Engineer: How does an antibody grip a patch of thioredoxin where exposed tryptophan, methionine and prolines sit among charged side chains and bare backbone? It has to cover the greasy parts without stranding the polar ones.

The target sequence is MLKAYEGQDFNEVIGQDRFVLVDFFATWCGPCKMLMPQLEALSEEQKDVPMVKVDIDNYRALAKETYGITSVPTLVLFKDGVEVGRQSGFAPKENVWKWIQSFK

The starting Fv is VH: EVQLVESGGGLVQPGGSLRLSCAASGFNSDKYYIHWVRQAPGKGLEWVASILPYFDSASYADSVKGRFTISADTSKNTAYLQMNSLRAEDTAVYYCARNFDSYDYSPTAGVTIAYWGQGTLVTVSS VL: DIQMTQSPSSLSASVGDRVTITCRASQSTYNFLAWYQQKPGKAPKLLIYSDSTLQSGVPSRFSGSRSGTDFTLTISSLQPEDFATYYCQQWDDSTNVATFGQGTKVEIK

Analyst: Every structure and binding outcome here is a computer prediction, with nothing measured. Numbering runs sequentially along each chain, without an antibody scheme. Binder residues are marked heavy or light; the rest are thioredoxin's.

Engineer: The first design changes heavy leucine 52, against Trp28, and heavy valine 111, without a stable contact, both to phenylalanine. What is the net effect?

Analyst: A large predicted loss, so the start remains the working design. No reliable pose emerges, though the rings may be too bulky.

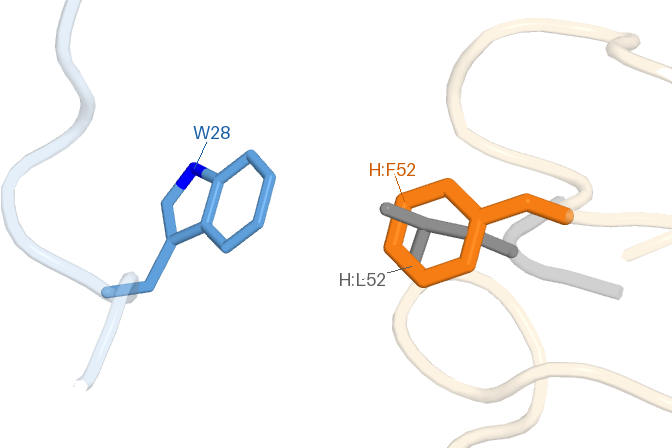
Heavy leucine 52 to phenylalanine beside Trp28, with the old side chain gray, the new one orange and target residues blue. Dashes in these pictures mark polar contacts in a single prediction; the text follows the consensus of the predictions, so the two can differ.

Engineer: Heavy threonine 108, with no settled contact, goes to glutamine, and light tyrosine 30 to serine. That CDR-L1 tyrosine lies against Phe90 and Pro92 and hydrogen-bonds to Asn95. Does this cost anything?

Analyst: Yes, predicted binding falls. The geometry is uncertain, so I cannot separate losing the ring from adding the glutamine.

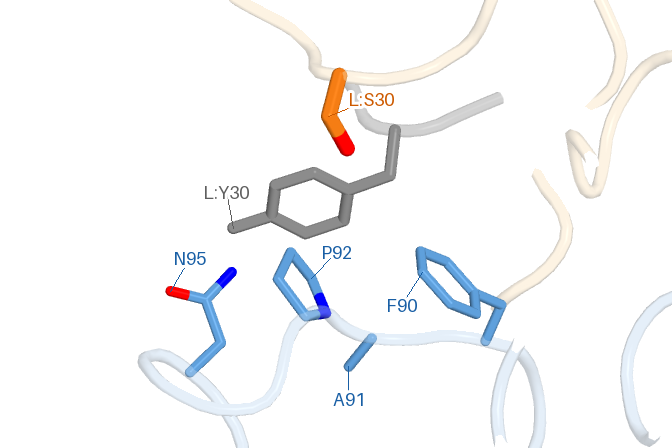
Light tyrosine 30 to serine, with Phe90, Pro92 and Asn95.

Engineer: Take heavy phenylalanine 55 to asparagine and light aspartate 93 to methionine. The CDR-H2 ring covers Ile56 and Ile69 through Val72; the CDR-L3 aspartate meets Pro31 and Gly89 and hydrogen-bonds to Phe90's backbone. Is binding poorer, as my colleague thinks?

Analyst: Yes, much poorer in the prediction, with no dependable pose. Plausibly asparagine covers the hydrophobic patch badly, while methionine cannot replace the carboxylate.

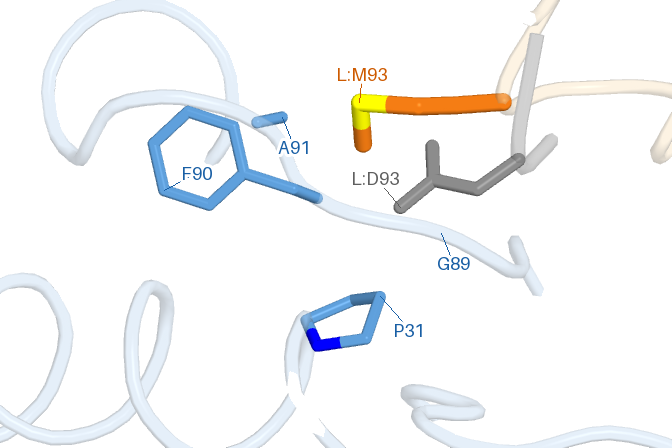
Light aspartate 93 to methionine, laid onto the earlier pose beside Pro31, Gly89 and Phe90.

Engineer: What is the net result of light tyrosine 30 to phenylalanine, removing the hydroxyl near Asn95, with light phenylalanine 32, which touches Met34, to aspartate?

Analyst: A large computed loss. The placement is unresolved, but a charge would suit methionine's nonpolar surface poorly.

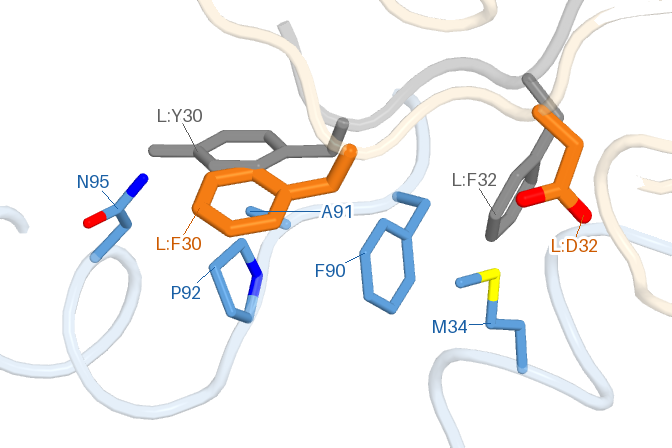
Light tyrosine 30 to phenylalanine and phenylalanine 32 to aspartate, with Met34, Phe90 and Asn95.

Engineer: At those same contacts, is there a cost to light tyrosine 30 to phenylalanine with light phenylalanine 32 to asparagine?

Analyst: Yes, modelled binding drops, again without a trustworthy pose. The drop is smaller than with aspartate, suggesting that charge at light 32 carries its own penalty.

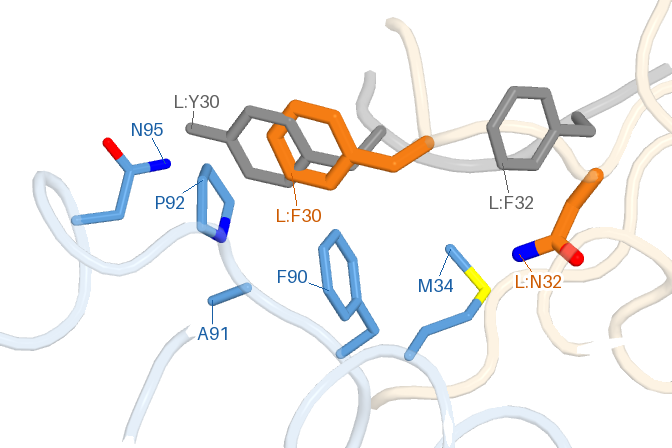
Light tyrosine 30 to phenylalanine and phenylalanine 32 to asparagine, with Met34, Phe90 and Asn95.

Engineer: Heavy serine 102 in CDR-H3 hydrogen-bonds to Trp28's backbone and, through its own backbone, to Lys33. It goes to glycine, as does light aspartate 93, Phe90's partner. My colleague expects weaker binding. Do you?

Analyst: Yes, it is predicted to be weaker. There is no clear structure, but glycines remove polar side chains and may loosen both loops.

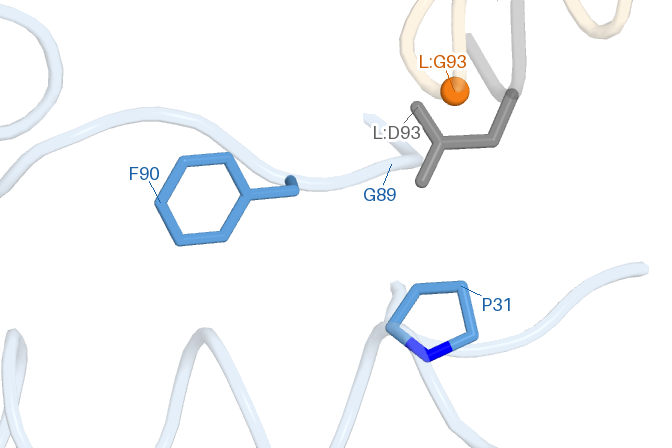
Light aspartate 93 to glycine, with Pro31, Gly89 and Phe90.

Engineer: Heavy tyrosine 54 rests on Trp28 and Ile56 and hydrogen-bonds to Asp57 and Arg60. Where does changing it to leucine leave us, alongside the noncontacting heavy threonine 108 to valine?

Analyst: With much weaker predicted binding and an uncertain pose. Leucine has neither ring nor hydroxyl, which probably matters where hydrophobic and charged surfaces meet.

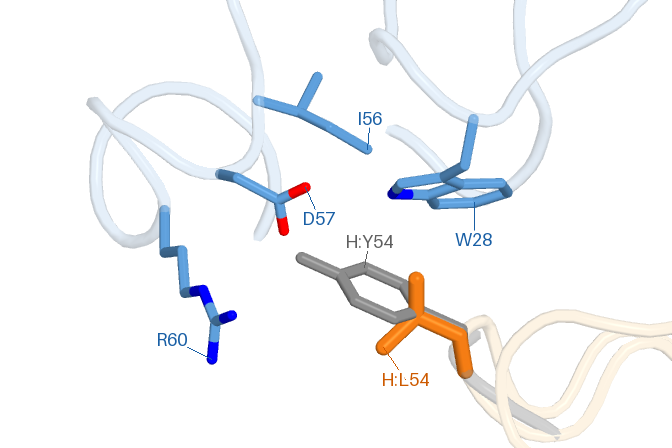
Heavy tyrosine 54 to leucine, laid onto the earlier pose beside Trp28, Ile56, Asp57 and Arg60.

Engineer: Do we pay for heavy phenylalanine 55 to tyrosine, on the Ile56 patch, with heavy serine 102 to alanine, at Trp28's backbone?

Analyst: Yes, heavily, by the prediction. With no firm pose, burying a new hydroxyl and deleting an old one are both possible causes.

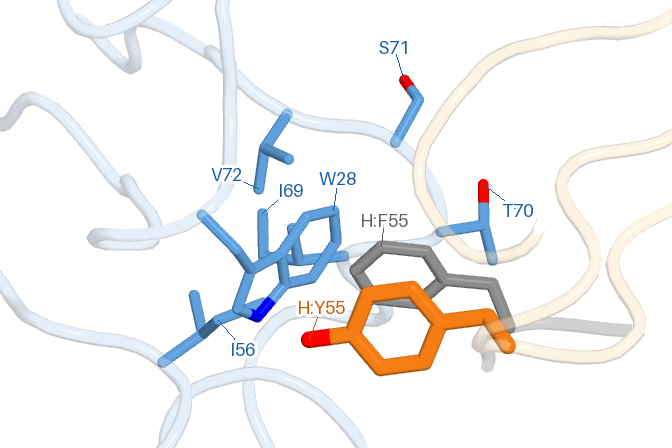
Heavy phenylalanine 55 to tyrosine, with Ile56, Ile69 and Val72.

Engineer: Heavy asparagine 28, without a regular target partner, goes to threonine, and heavy tyrosine 103, against Lys33, to glutamate. What is the net effect?

Analyst: A large predicted gain, and both changes enter the working design. Heavy Thr28 makes no lasting contact, heavy Glu103 only grazes Trp28 and Lys33, and heavy Tyr54 loses its hydrogen bond to Arg60. These contacts do not explain the gain. Attraction between glutamate and Lys33 might contribute, but neither change is isolated.

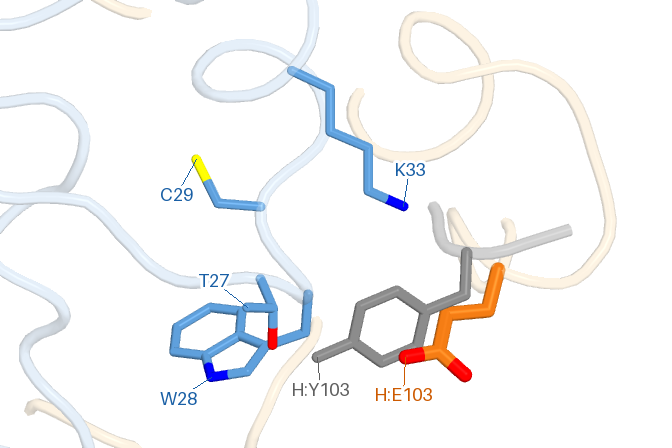
Heavy tyrosine 103 to glutamate, with Trp28 and Lys33.

Engineer: Heavy proline 107 now sits against Gly30, Lys33 and Met34. Does changing it to alanine cost anything, together with light aspartate 93 to glutamate, at Pro31, Gly89 and Phe90?

Analyst: Yes, computed binding falls sharply. Alanine disengages, and glutamate keeps the backbone bond but leaves Pro31. Heavy Thr108 and heavy Val111 lose Met34 and Pro31 respectively. Heavy Tyr105 gains backbone bonds at Lys33 and Met34, apparently too little to replace close nonpolar packing on this helix.

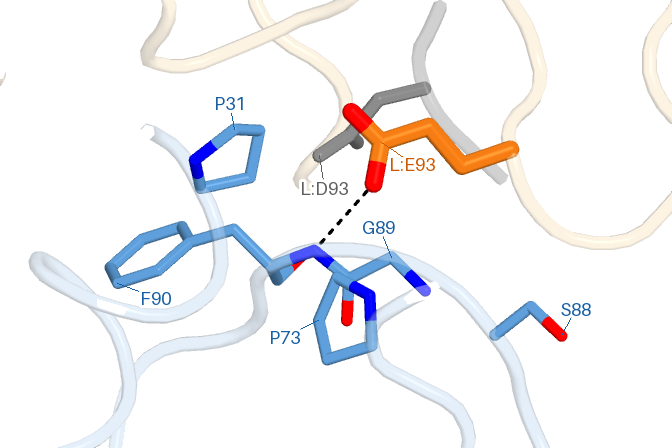
Light aspartate 93 to glutamate, with Pro31, Gly89 and Phe90.

Engineer: Consider light aspartate 93 to phenylalanine, at that same backbone bond, with light serine 94, which brushes Ser88 and Gly89, to glycine. Is it weaker, as my colleague suspects?

Analyst: Yes, far weaker as modelled, with no convincing placement. A phenyl ring presumably cannot stand in for a small hydrogen-bond acceptor, though glycine may contribute.

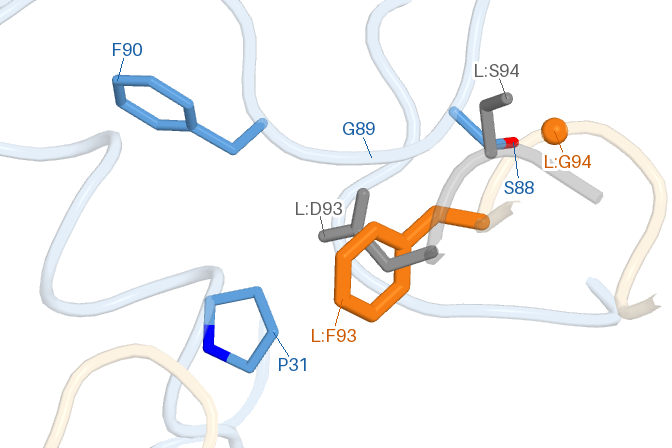
Light aspartate 93 to phenylalanine and serine 94 to glycine, with Pro31, Ser88, Gly89 and Phe90.

Engineer: What is the balance for heavy serine 102 to arginine, at Trp28's backbone, with light tyrosine 30 to valine, at Phe90, Pro92 and Asn95?

Analyst: About even in predicted binding, so the working design stays. Arginine keeps the bond and lies against Trp28, while valine loses the tyrosine's contacts. Light Asn31 reaches Phe90 and heavy Tyr54 reaches Arg60, but heavy Tyr54 and heavy Phe55 leave Lys64. Gains may offset losses, and light Tyr30 seems dispensable in this combination.

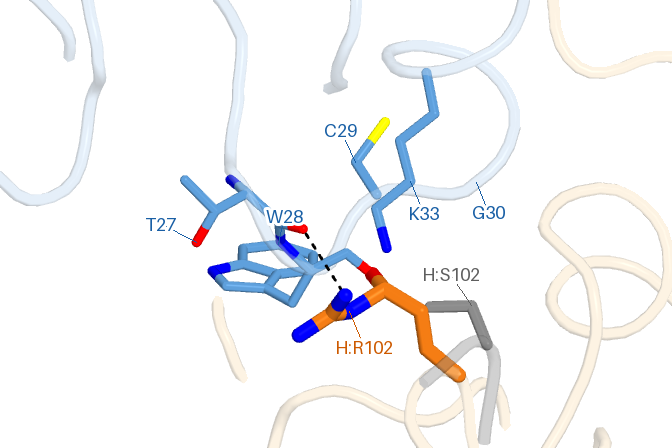
Heavy serine 102 to arginine, with Trp28 and Lys33.

Engineer: Does heavy leucine 52 to valine, with heavy serine 102 to threonine, cost anything? The leucine now just skims Trp28, whose backbone the serine holds.

Analyst: Yes, a great deal of predicted binding. Threonine keeps the bond, valine falls short of the target, and heavy Tyr54 and heavy Phe55 leave Lys64. Such modest shifts hardly explain it; branching near the backbone may disturb either loop.

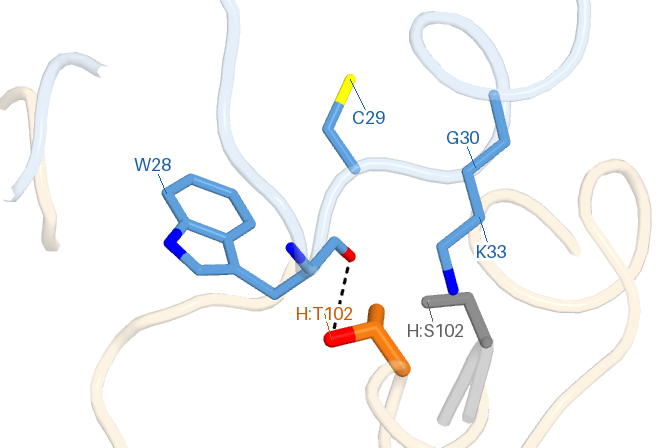
Heavy serine 102 to threonine, with Trp28, Gly30 and Lys33.

Engineer: Heavy phenylalanine 55, on Ile56, Lys64 and Ile69 through Val72, and heavy serine 102, bonded to Trp28, both go to tryptophan. My colleague anticipates poorer binding. Do the predictions agree?

Analyst: Yes, by a wide margin. Heavy Trp102 keeps the bond and rests on Trp28. Heavy Trp55 gains Arg60, Ala63 and hydrogen bonds to Lys64 and Ile69, but leaves Ser71 and Val72. Heavy Tyr54 loses Ile56 and Lys64, and heavy Thr108 loses Met34. The larger ring at heavy 55 may displace its neighbour.

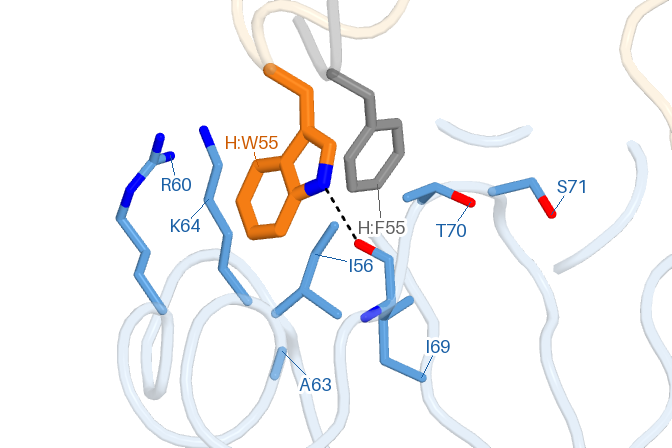
Heavy phenylalanine 55 to tryptophan, with Ile56, Arg60, Lys64 and Ile69.

Engineer: In CDR-H1, heavy lysine 31 leans on Trp28, and heavy tyrosine 32 has no consistent contact. What is the net effect of changing both to histidine?

Analyst: A predicted gain, and both join the working design. Heavy His31 keeps the Trp28 contact and adds a hydrogen bond, heavy His32 stays unengaged, and heavy Tyr54 now touches Arg60. A polar ring may suit the exposed tryptophan, although either change could be responsible.

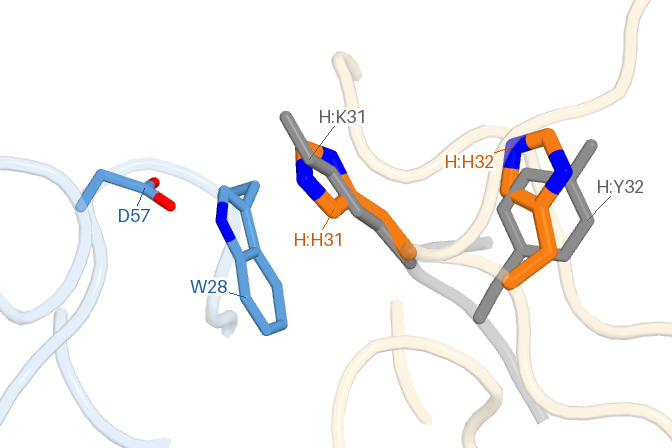
Heavy lysine 31 and tyrosine 32 to histidine, with Trp28 and Asp57.

Engineer: Is anything lost with light phenylalanine 32 to tyrosine, against Pro31 and Met34, plus light serine 94 to aspartate, at the fringe of Ser88 and Gly89?

Analyst: Yes, expected binding drops steeply, and the pose is unresolved. The hydroxyl may suit that nonpolar patch badly, or the added acid may repel light Asp93.

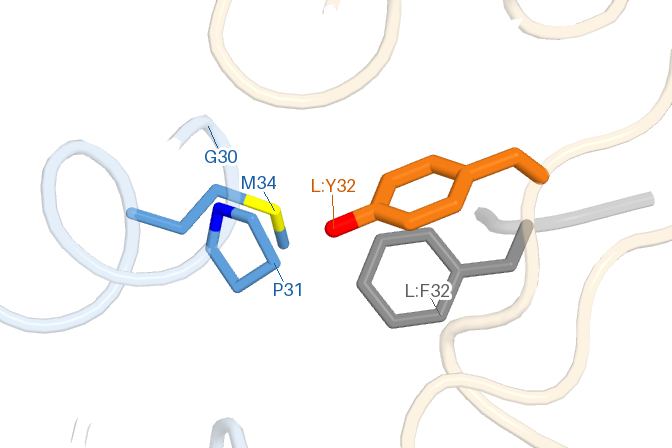
Light phenylalanine 32 to tyrosine, with Gly30, Pro31 and Met34.

Engineer: Heavy tyrosine 105, lacking a stable contact, goes to leucine, and light aspartate 93, at Pro31, Gly89 and Phe90, to tyrosine. Is binding poorer, as my colleague believes?

Analyst: Yes, much poorer as computed. Leucine stays unengaged, tyrosine retains only Pro31, and heavy Val111 loses Pro31. The missing Phe90 bond may matter, but the glutamate design keeps it and also fares badly, so fit probably counts too.

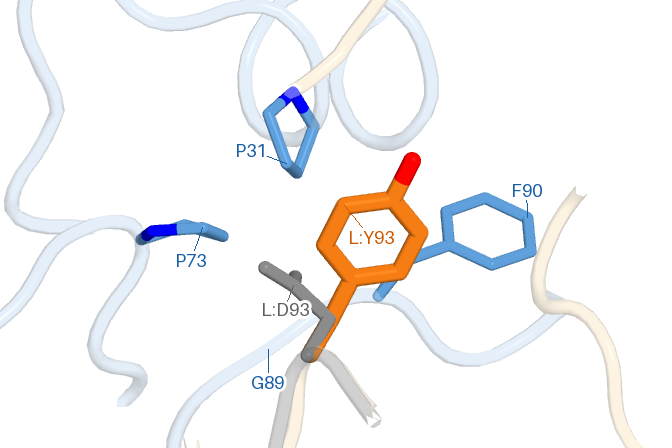
Light aspartate 93 to tyrosine, with Pro31, Gly89 and Phe90.

Engineer: Which design is best overall?

Analyst: The one combining heavy asparagine 28 to threonine, heavy lysine 31 and tyrosine 32 to histidine, and heavy tyrosine 103 to glutamate. It is predicted to bind far better than the start, with moderate confidence in its interface.

Its sequence is VH: EVQLVESGGGLVQPGGSLRLSCAASGFTSDHHYIHWVRQAPGKGLEWVASILPYFDSASYADSVKGRFTISADTSKNTAYLQMNSLRAEDTAVYYCARNFDSEDYSPTAGVTIAYWGQGTLVTVSS VL: DIQMTQSPSSLSASVGDRVTITCRASQSTYNFLAWYQQKPGKAPKLLIYSDSTLQSGVPSRFSGSRSGTDFTLTISSLQPEDFATYYCQQWDDSTNVATFGQGTKVEIK

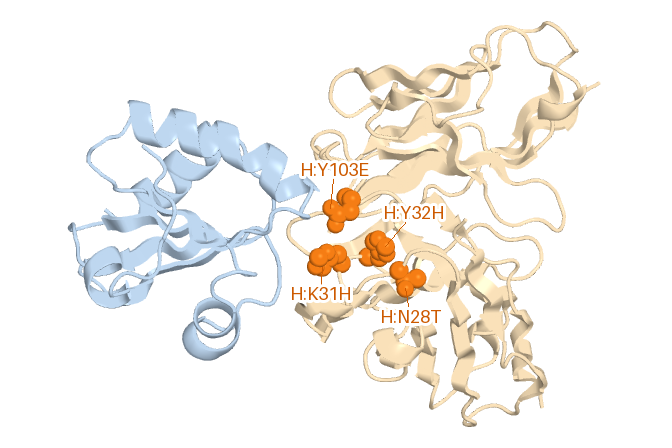
The whole final complex, with thioredoxin pale blue, the binder pale orange and the changed side chains as orange spheres.

Engineer: What does this target want from a binder?

Analyst: The predictions favor surrounding Trp28 with histidine at heavy 31, leucine at heavy 52 and tyrosine at heavy 54, which also bonds to Asp57. They favor plain phenyl rings at heavy 55, over Ile56 and Val72, and at light 32, which covers the Pro31 and Met34 patch with the compact heavy Pro107, Thr108 and Val111. Exposed backbone takes short polar partners: heavy Ser57 for Thr70 and light Asp93 for Phe90. An acid near Lys33 may help, while heavy 102 and light 30 show some latitude.

They argue against added polarity or bulk at those phenyl rings, replacing light Asp93, and trading snug packing for extra hydrogen bonds. Because the changes come in pairs, these preferences for individual positions remain inferences.